Mutations in a nanobody directed at a bacterial TusA family sulfurtransferase

The target was a bacterial sulfurtransferase of the TusA family, or possibly one domain of it.

Target sequence: MTGKTAFDREVDCYGLWCPMPIVKASEEMTRMEAGSVLKIISTDSAAEEDFRAWSRKTGNAFLECTRDGELLEIYIRKGA

Starting nanobody (the binder), numbered sequentially along the chain: QVKLQQSGGGLVQPGGSLRLSCAASESIDDFLFEGWYRQAPGNQRELVATIREDGSTNYADSVKGRFTISRDNAKNTVYLQMNNLEPGDTAVYYCNLIMPGPGAGLNLYWGQGTQVTVSS

The two are predicted to dock like this:
């Protein structure tokens, strides 16, 4: 059993598709400190690439994406 | 400040077509998503179609095969081509632009809305 990536907050984006996972995650991040980690739960197969693009454009760090069937667990560290 | 100006709505018979336009007031060089949403009386606003900066698109199941989102980069304008319209498509349609904002934020811009009415 590998350890799970640590996170400080979680946002549930089950059933949402672009751009809603990004919108919801961004709203949650406004309440987070720099350096904190957000875990996003998504069922949108495009979400990984959307979060990578969002991270590049905003300076947040894309840490990891794991898959369990249709379920994606995406971890982003909030930048400064 | 980006402003979005919509046009192209109106009254149409079932089976008809309309093209909605949404023009940005300035050149948009860096965005995450553009899209179209609609809201019928008594309902929540629903996502209809999106287009990414790389040109890839997604659609709500209810409009797949009938609606097409596209963008003219030179005109900073996004379009929604609506074919084979049904009474259930009657709604106010809103365009939306999502850009990166400060920190982990976003800058969201909305058009003023345009009415589409499909007479039964």
């Amino acid at each position: 059993m590998t350890g799970k990536t640590a996170f400080d907050r979680e946002v549930d984006c089950y059933g949402l598709w672009c751009p809603m996972p990004i919108v919801k995650a961004s709203e949650e991040m406004t309440r987070m400190e720099a350096g904190s980690v957000l875990k996003i739960i998504s069922t949108d197969s495009a979400a990984e690439e959307d979060f990578r693009a969002w991270s590049r454009k905003t300076g947040n760090a894309f840490l990891e994406c794991t898959r369990d069937g249709e379920l994606l667990e995406i971890y982003i560290r909030k930048g400064a | 400040q980006v402003k979005l100006q919509q046009s192209g709505g109106g009254l149409v018979q079932p089976g008809g077509s309309l093209r909605l336009s949404c023009a940005a007031s300035e050149s948009i060089d860096d965005f995450l998503f553009e899209g179209w949403y609609r809201q019928a009386p008594g309902n929540q606003r629903e996502l209809v179609a999106t287009i990414r900066e790389d040109g890839s698109t997604n659609y709500a199941d209810s409009v797949k095969g009938r609606f097409t989102i596209s963008r003219d980069n030179a005109k900073n304008t996004v379009y929604l081509q609506m074919n084979n319209l049904e009474p259930g498509d009657t709604a106010v349609y809103y365009c939306n632009l999502i850009m990166p904002g400060p920190g982990a934020g976003l800058n969201l811009y909305w058009g003023q809305g345009t009415q589409v009415t499909v007479s039964s």

All structures and outcomes described here were computed, not measured.

The first candidate carried R52Q in CDR2, where the arginine had packed against target C18 and formed a salt bridge with target D50. This mutation in the binder was predicted to weaken binding greatly. No reliable bound arrangement emerged. Glutamine is shorter and uncharged, so losing the charge pair was a likely cause.

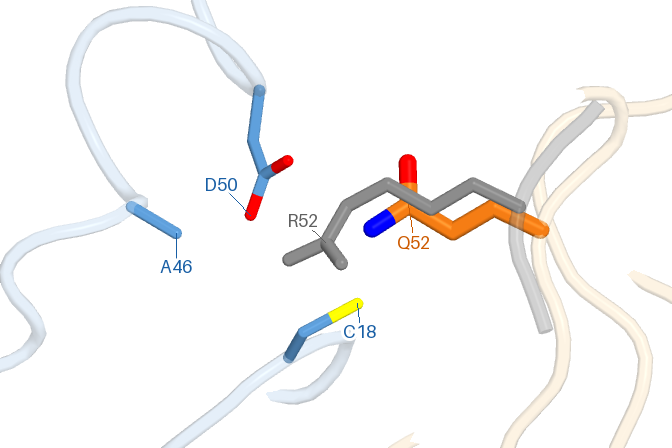
R52Q near target C18, A46 and D50, with the old side chain in gray, the new one in orange and target residues in blue. Only one of the repeated predictions is pictured each time, with dashes for its possible hydrogen bonds; a bond that most other predictions lack is treated as absent in the text.

The next candidate combined L32P+I98G. Binder L32, in CDR1, had rested on target W54 and K57, and binder I98, in CDR3, on target P19. With this pair, the target was expected to be held far more weakly. The binder could not be placed with confidence. Both mutations reduced nonpolar side-chain surface and may have disturbed the loop backbones, but their effects could not be separated.

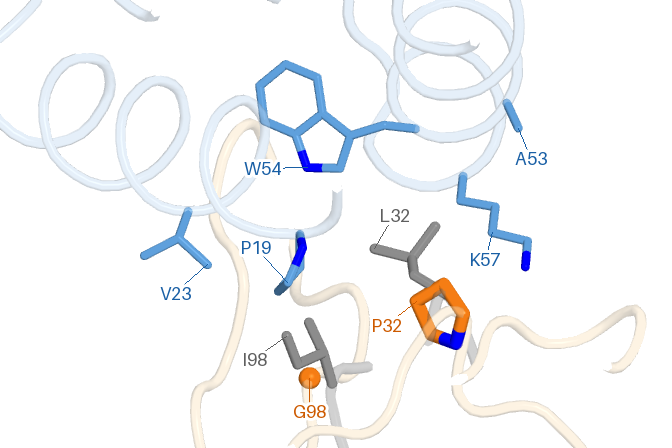
L32P+I98G with target P19, V23, W54 and K57.

In F33A+R52S, the binder gave up a CDR1 phenylalanine that had touched target C18, P19, I22 and D50, along with the arginine paired with D50. This variant performed far worse in the prediction than the best design so far. Again the binding geometry was uncertain. The small replacements probably left a gap and removed the salt bridge, although the share due to F33A was unknown.

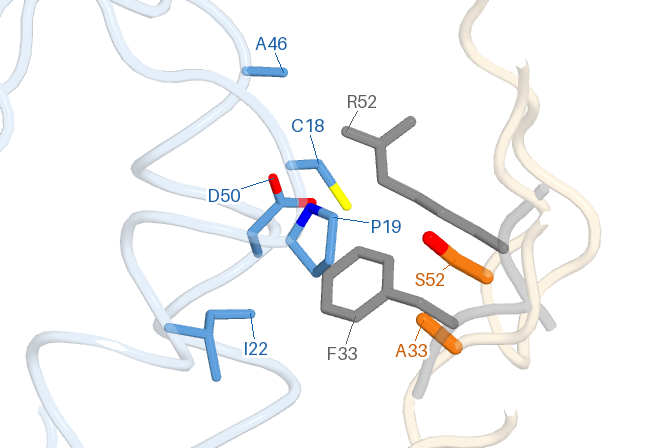
F33A+R52S with target C18, P19, I22 and D50.

L32Y+E53Y replaced the leucine lying on target W54 and K57 and a CDR2 glutamate that had formed a salt bridge with K57. Together these binder mutations weakened predicted binding. Binder Y32 made no stable contact, while binder Y53 hydrogen-bonded to target D50 and packed on target A53. Contacts with target C18, P19 and W54 were lost elsewhere. The new interactions apparently did not repay the lost packing and charge pairing.

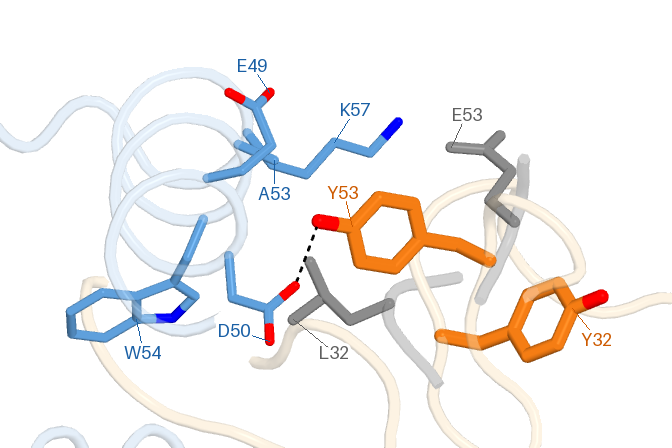
L32Y+E53Y with target D50, A53, W54 and K57.

D30Q altered a CDR1 aspartate that had also formed a salt bridge with target K57. Were it adopted, the target would be held more weakly, according to the prediction. The glutamine found no lasting partner, and binder L32 and N58 lost touch with target W54 and C18, respectively. A longer, neutral side chain seemed unable to anchor this loop to the lysine.

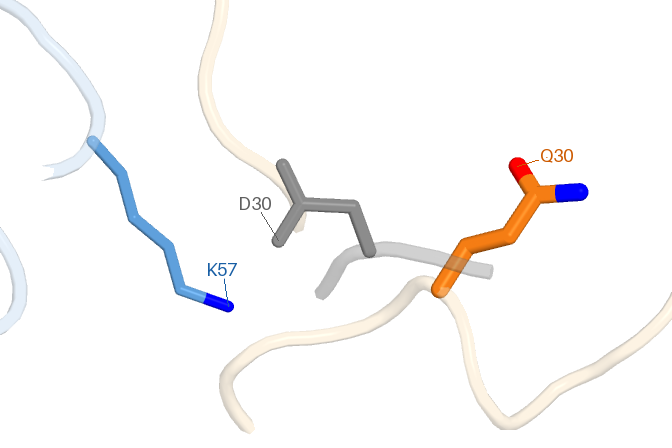
D30Q beside target K57.

L106Y changed a CDR3 leucine that had lain against the target's helical residues I22, V23 and S26. The variant was predicted to perform far worse than the best design so far. It yielded no dependable model of the complex. The long, rigid tyrosine may not have fitted a largely nonpolar patch that suited leucine.

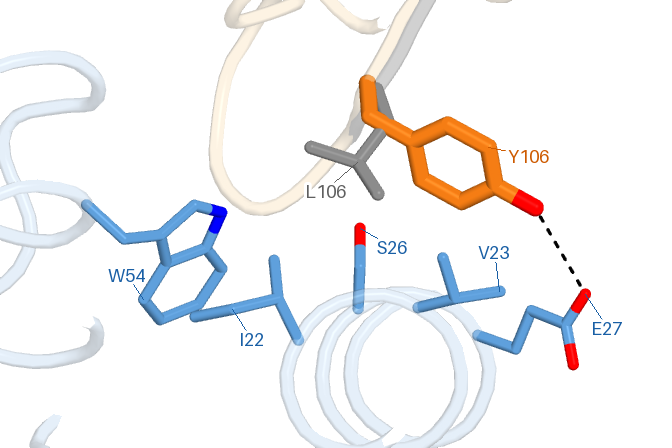
L106Y with target I22, V23 and S26.

D30V placed a valine where the aspartate had paired with target K57. This CDR1 mutation in the binder reduced the computed binding strength. The valine made no consistent contact, and the same neighboring contacts disappeared as with D30Q, although binder L106 gained a backbone hydrogen bond to target S26. A nonpolar side chain presumably offered the lysine's charged tip nothing.

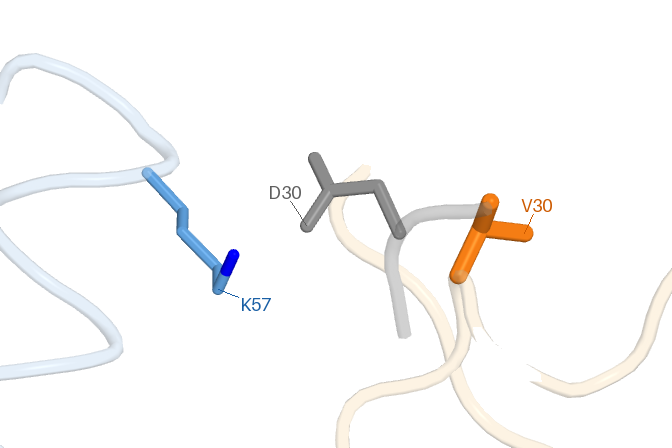
D30V beside target K57.

D30N+A104P changed the same aspartate and a CDR3 alanine that had packed on target M29, W54 and K78, with a backbone hydrogen bond to target S26. With both mutations, the target was expected to be held about as tightly as before, and they were not kept. Binder N30 hydrogen-bonded to target K57. Binder P104 touched target K78 and made a backbone hydrogen bond to target N60, and binder T50 gained contact with target P19. Asparagine, similar in shape to aspartate, may have preserved enough of the link to K57, though the proline could have offset a loss.

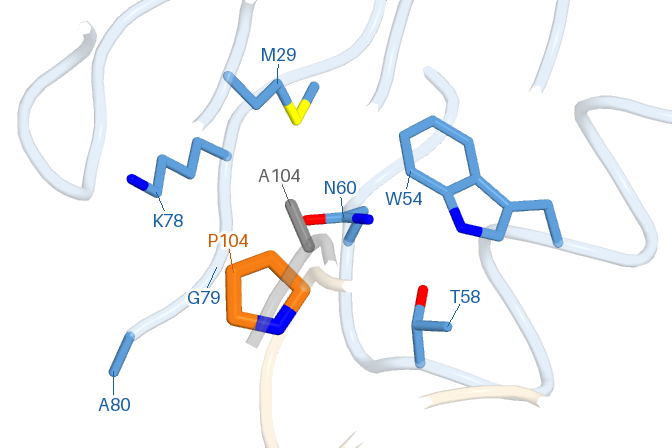
A104P with target M29, W54, N60 and K78.

L32W enlarged the binder leucine that had packed on target W54 and K57. In the calculation, this variant fared far worse than the best design so far. The tryptophan kept those partners and added target A53, and binder L106 gained a backbone hydrogen bond to target S26. However, binder F33, N58 and P100 lost contact with target D50, C18 and K57, respectively. The bulky ring probably displaced its neighbors.

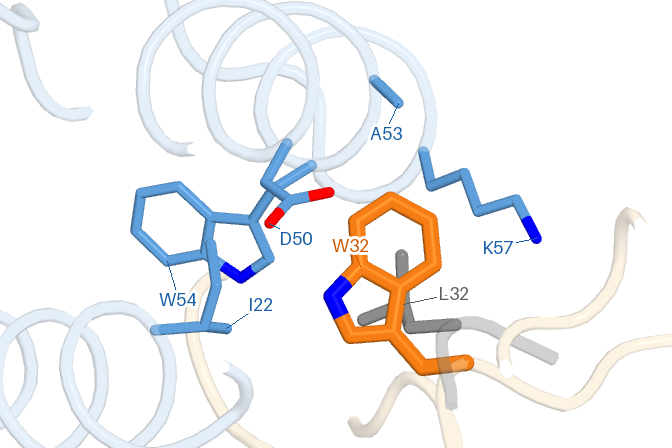
L32W with target A53, W54 and K57.

T50F+S56R altered a binder threonine that had touched target C18 and a serine with no regular target contact. These CDR2 mutations were predicted to strengthen binding, and the candidate became the best design so far. Binder F50 packed on target P19, while binder R56 lay against target E49 and formed a salt bridge with target D50. An aromatic ring suits a proline surface and arginine suits an acidic patch, so either or both could have supplied the gain.

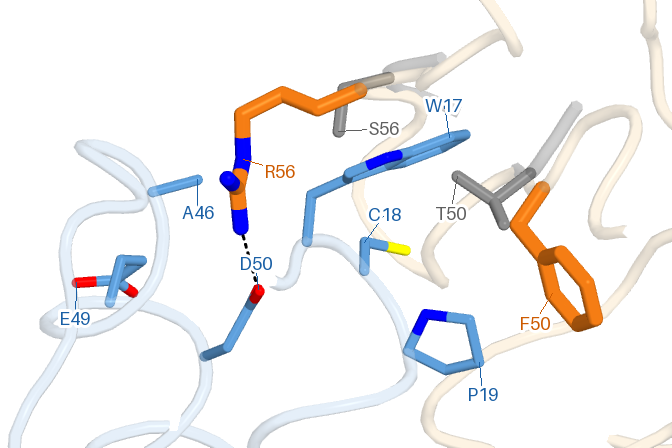
T50F+S56R with target C18, P19, E49 and D50.

On this new background, F33W enlarged the ring that had contacted target C18, P19, I22 and D50. Were it adopted, the predicted hold on the target would be far weaker. The tryptophan retained the same partners, but binder R52 no longer packed on target D50, nor binder N58 on target C18. Crowding was plausible, though these modest changes did not fully explain so large a decline.

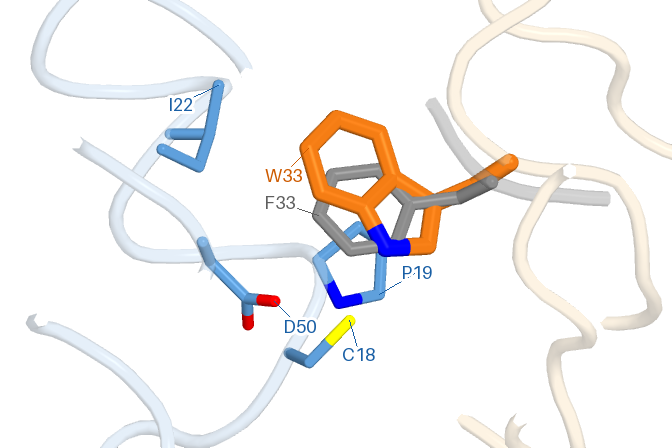
F33W with target C18, P19, I22 and D50.

R52H+P100V replaced the arginine that had packed on target C18 and D50 and formed a salt bridge with the latter, and a CDR3 proline that had touched target K57. The variant's modelled performance fell far below that of the best design so far. Binder H52 kept C18 but only hydrogen-bonded to D50, and binder V100 touched target K57 and T58. Other packing shifted, and binder D30 lost its salt bridge. The usually neutral histidine was probably a poor substitute for arginine, consistent with R52Q, but P100V may have contributed.

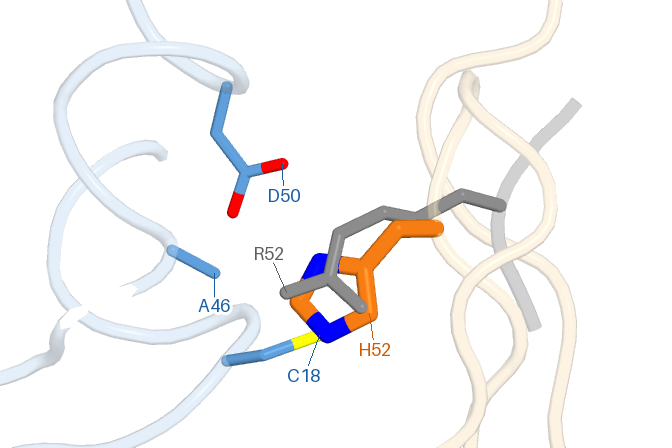
R52H with target C18, A46 and D50.

G103N added a side chain to a CDR3 glycine that had only grazed target T58 and N60. This mutation in the binder strengthened predicted binding and was carried forward. The asparagine hydrogen-bonded to the backbone of target T30 and to target K78. Its amide can both donate and accept hydrogen bonds, which likely let it engage polar groups that glycine had left unused.

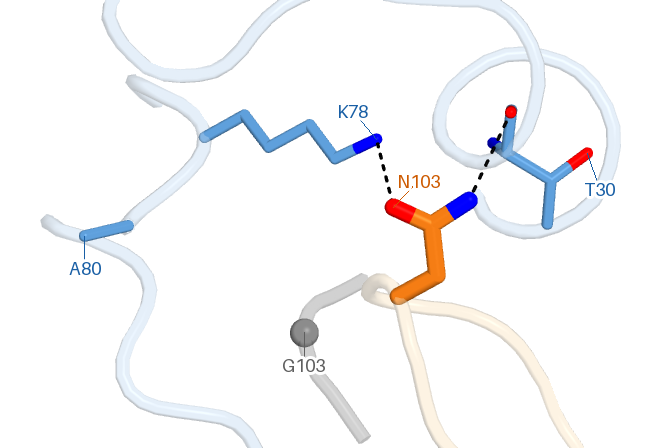
G103N with target T30, K78 and A80.

N58S shortened a CDR2 residue that had packed on target W17 and C18. With this mutation, the target was expected to be held more tightly, and it joined the best design so far. The serine kept both contacts. Binder F50 now also reached target C18, while binder A104 lost contact with target K78. The smaller side chain may have let the target loop settle closer to the phenylalanine.

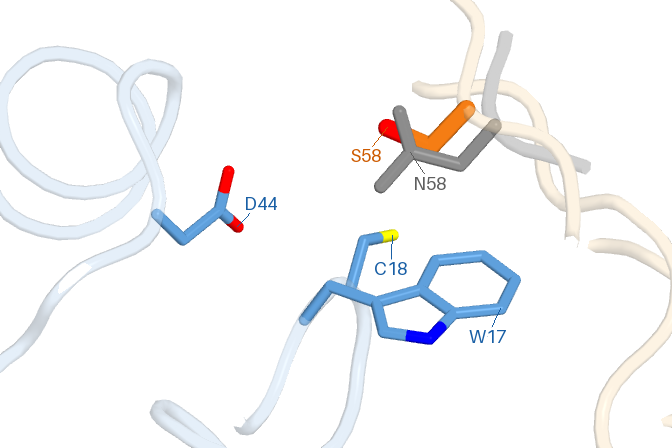
N58S with target W17, C18 and D44.

Y59H changed a CDR2 tyrosine that had only brushed target W17. This variant was predicted to perform on par with the best design so far and was not retained. The histidine remained just as peripheral, and binder S58 lost contact with target C18. The position apparently contributed little to the interface.

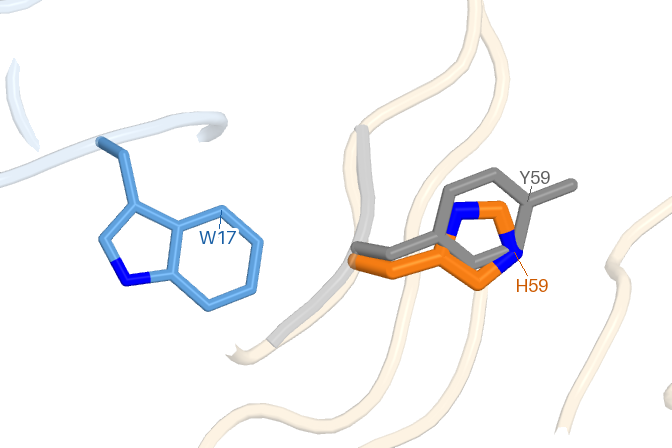
Y59H beside target W17.

S58A removed the hydroxyl from the serine lying against target W17 and C18. This binder mutation left computed binding essentially unchanged, so the serine stayed. Alanine made the same contacts, suggesting that the advantage over asparagine came from small size and did not require the hydroxyl.

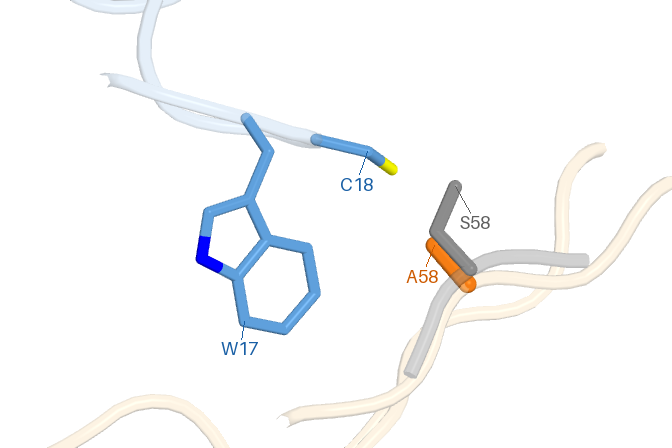
S58A with target W17 and C18.

G105S altered a CDR3 glycine in marginal contact with target S26 and T30. Were it adopted, the target would be held about equally tightly in the prediction, and it was set aside. The serine scarcely engaged the same residues, and binder S58 lost contact with target C18. The added hydroxyl seemed to find no useful partner.

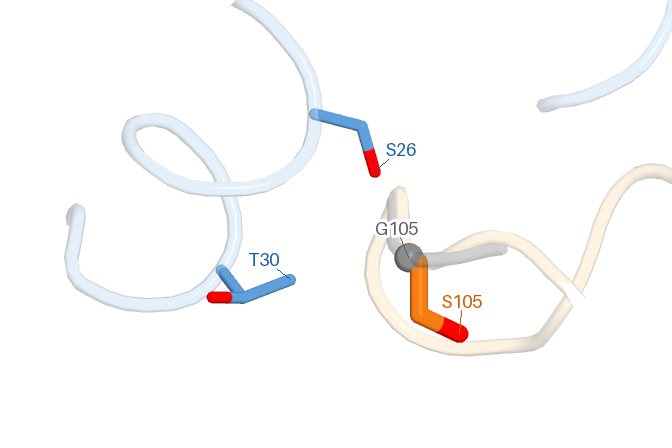
G105S with target S26 and T30.

L32R introduced a positive charge where the leucine had packed on target W54 and K57. The variant was predicted to do worse than the best design so far. The arginine made no persistent contact, and binder F31 instead packed on target A53, W54 and K57. Binder E53 lost its salt bridge with K57, and binder P100 and S58 also lost contacts. A long cation probably suited neither the nonpolar site nor the adjacent lysine, prompting the loop to rearrange.

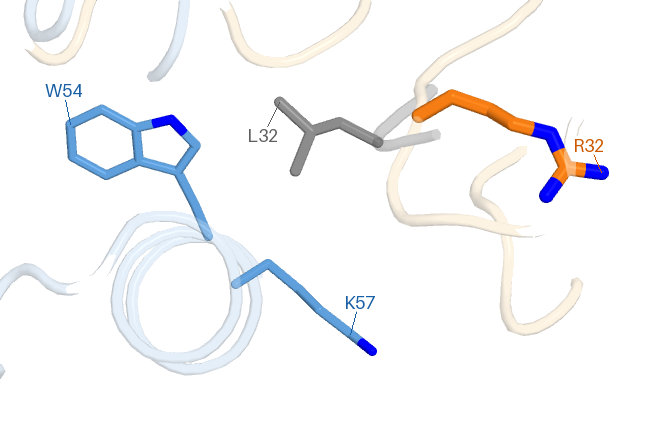
L32R with target W54 and K57.

The best design overall carried T50F+S56R+G103N+N58S. It was predicted to bind far better than the starting nanobody, and its interface was modelled with confidence.

Final sequence: QVKLQQSGGGLVQPGGSLRLSCAASESIDDFLFEGWYRQAPGNQRELVAFIREDGRTSYADSVKGRFTISRDNAKNTVYLQMNNLEPGDTAVYYCNLIMPGPNAGLNLYWGQGTQVTVSS

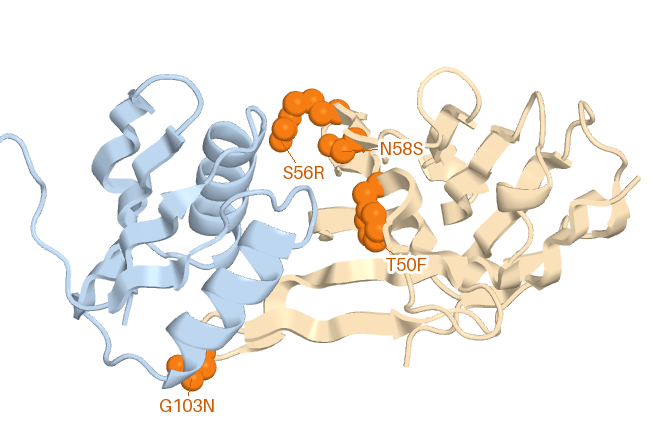
The final complex, with the target in pale blue, the binder in pale orange and the side chains that differ from the start as orange spheres.

Overall, the predictions favored closely fitted nonpolar side chains: binder L32 on target W54 and K57, F33 on target C18, P19 and I22, and L106 on target I22, V23 and S26. Larger aromatics at these positions were strongly disfavored, as was arginine at binder position 32 to a lesser degree. The target loop from W17 to P19 was also covered by binder L47, F50, A60 and I98, and it favored a small residue, serine or alanine, at binder position 58.

Around this packing, the predictions favored complementary charges and hydrogen bonds. Target D50 paired with binder R52 and R56, the latter tested only together with F50, and every candidate lacking R52 fared far worse. Target K57 paired with binder D30 and E53; glutamine and valine at position 30 were disfavored, while asparagine was tolerated alongside A104P. Binder N103 supplied hydrogen bonds to target T30 and K78, whereas the peripheral mutations at binder positions 59 and 105 offered no clear gain. The predictions thus favored keeping the salt bridges, adding polar contacts where partners lay within reach, and avoiding extra bulk at sites that were already well filled.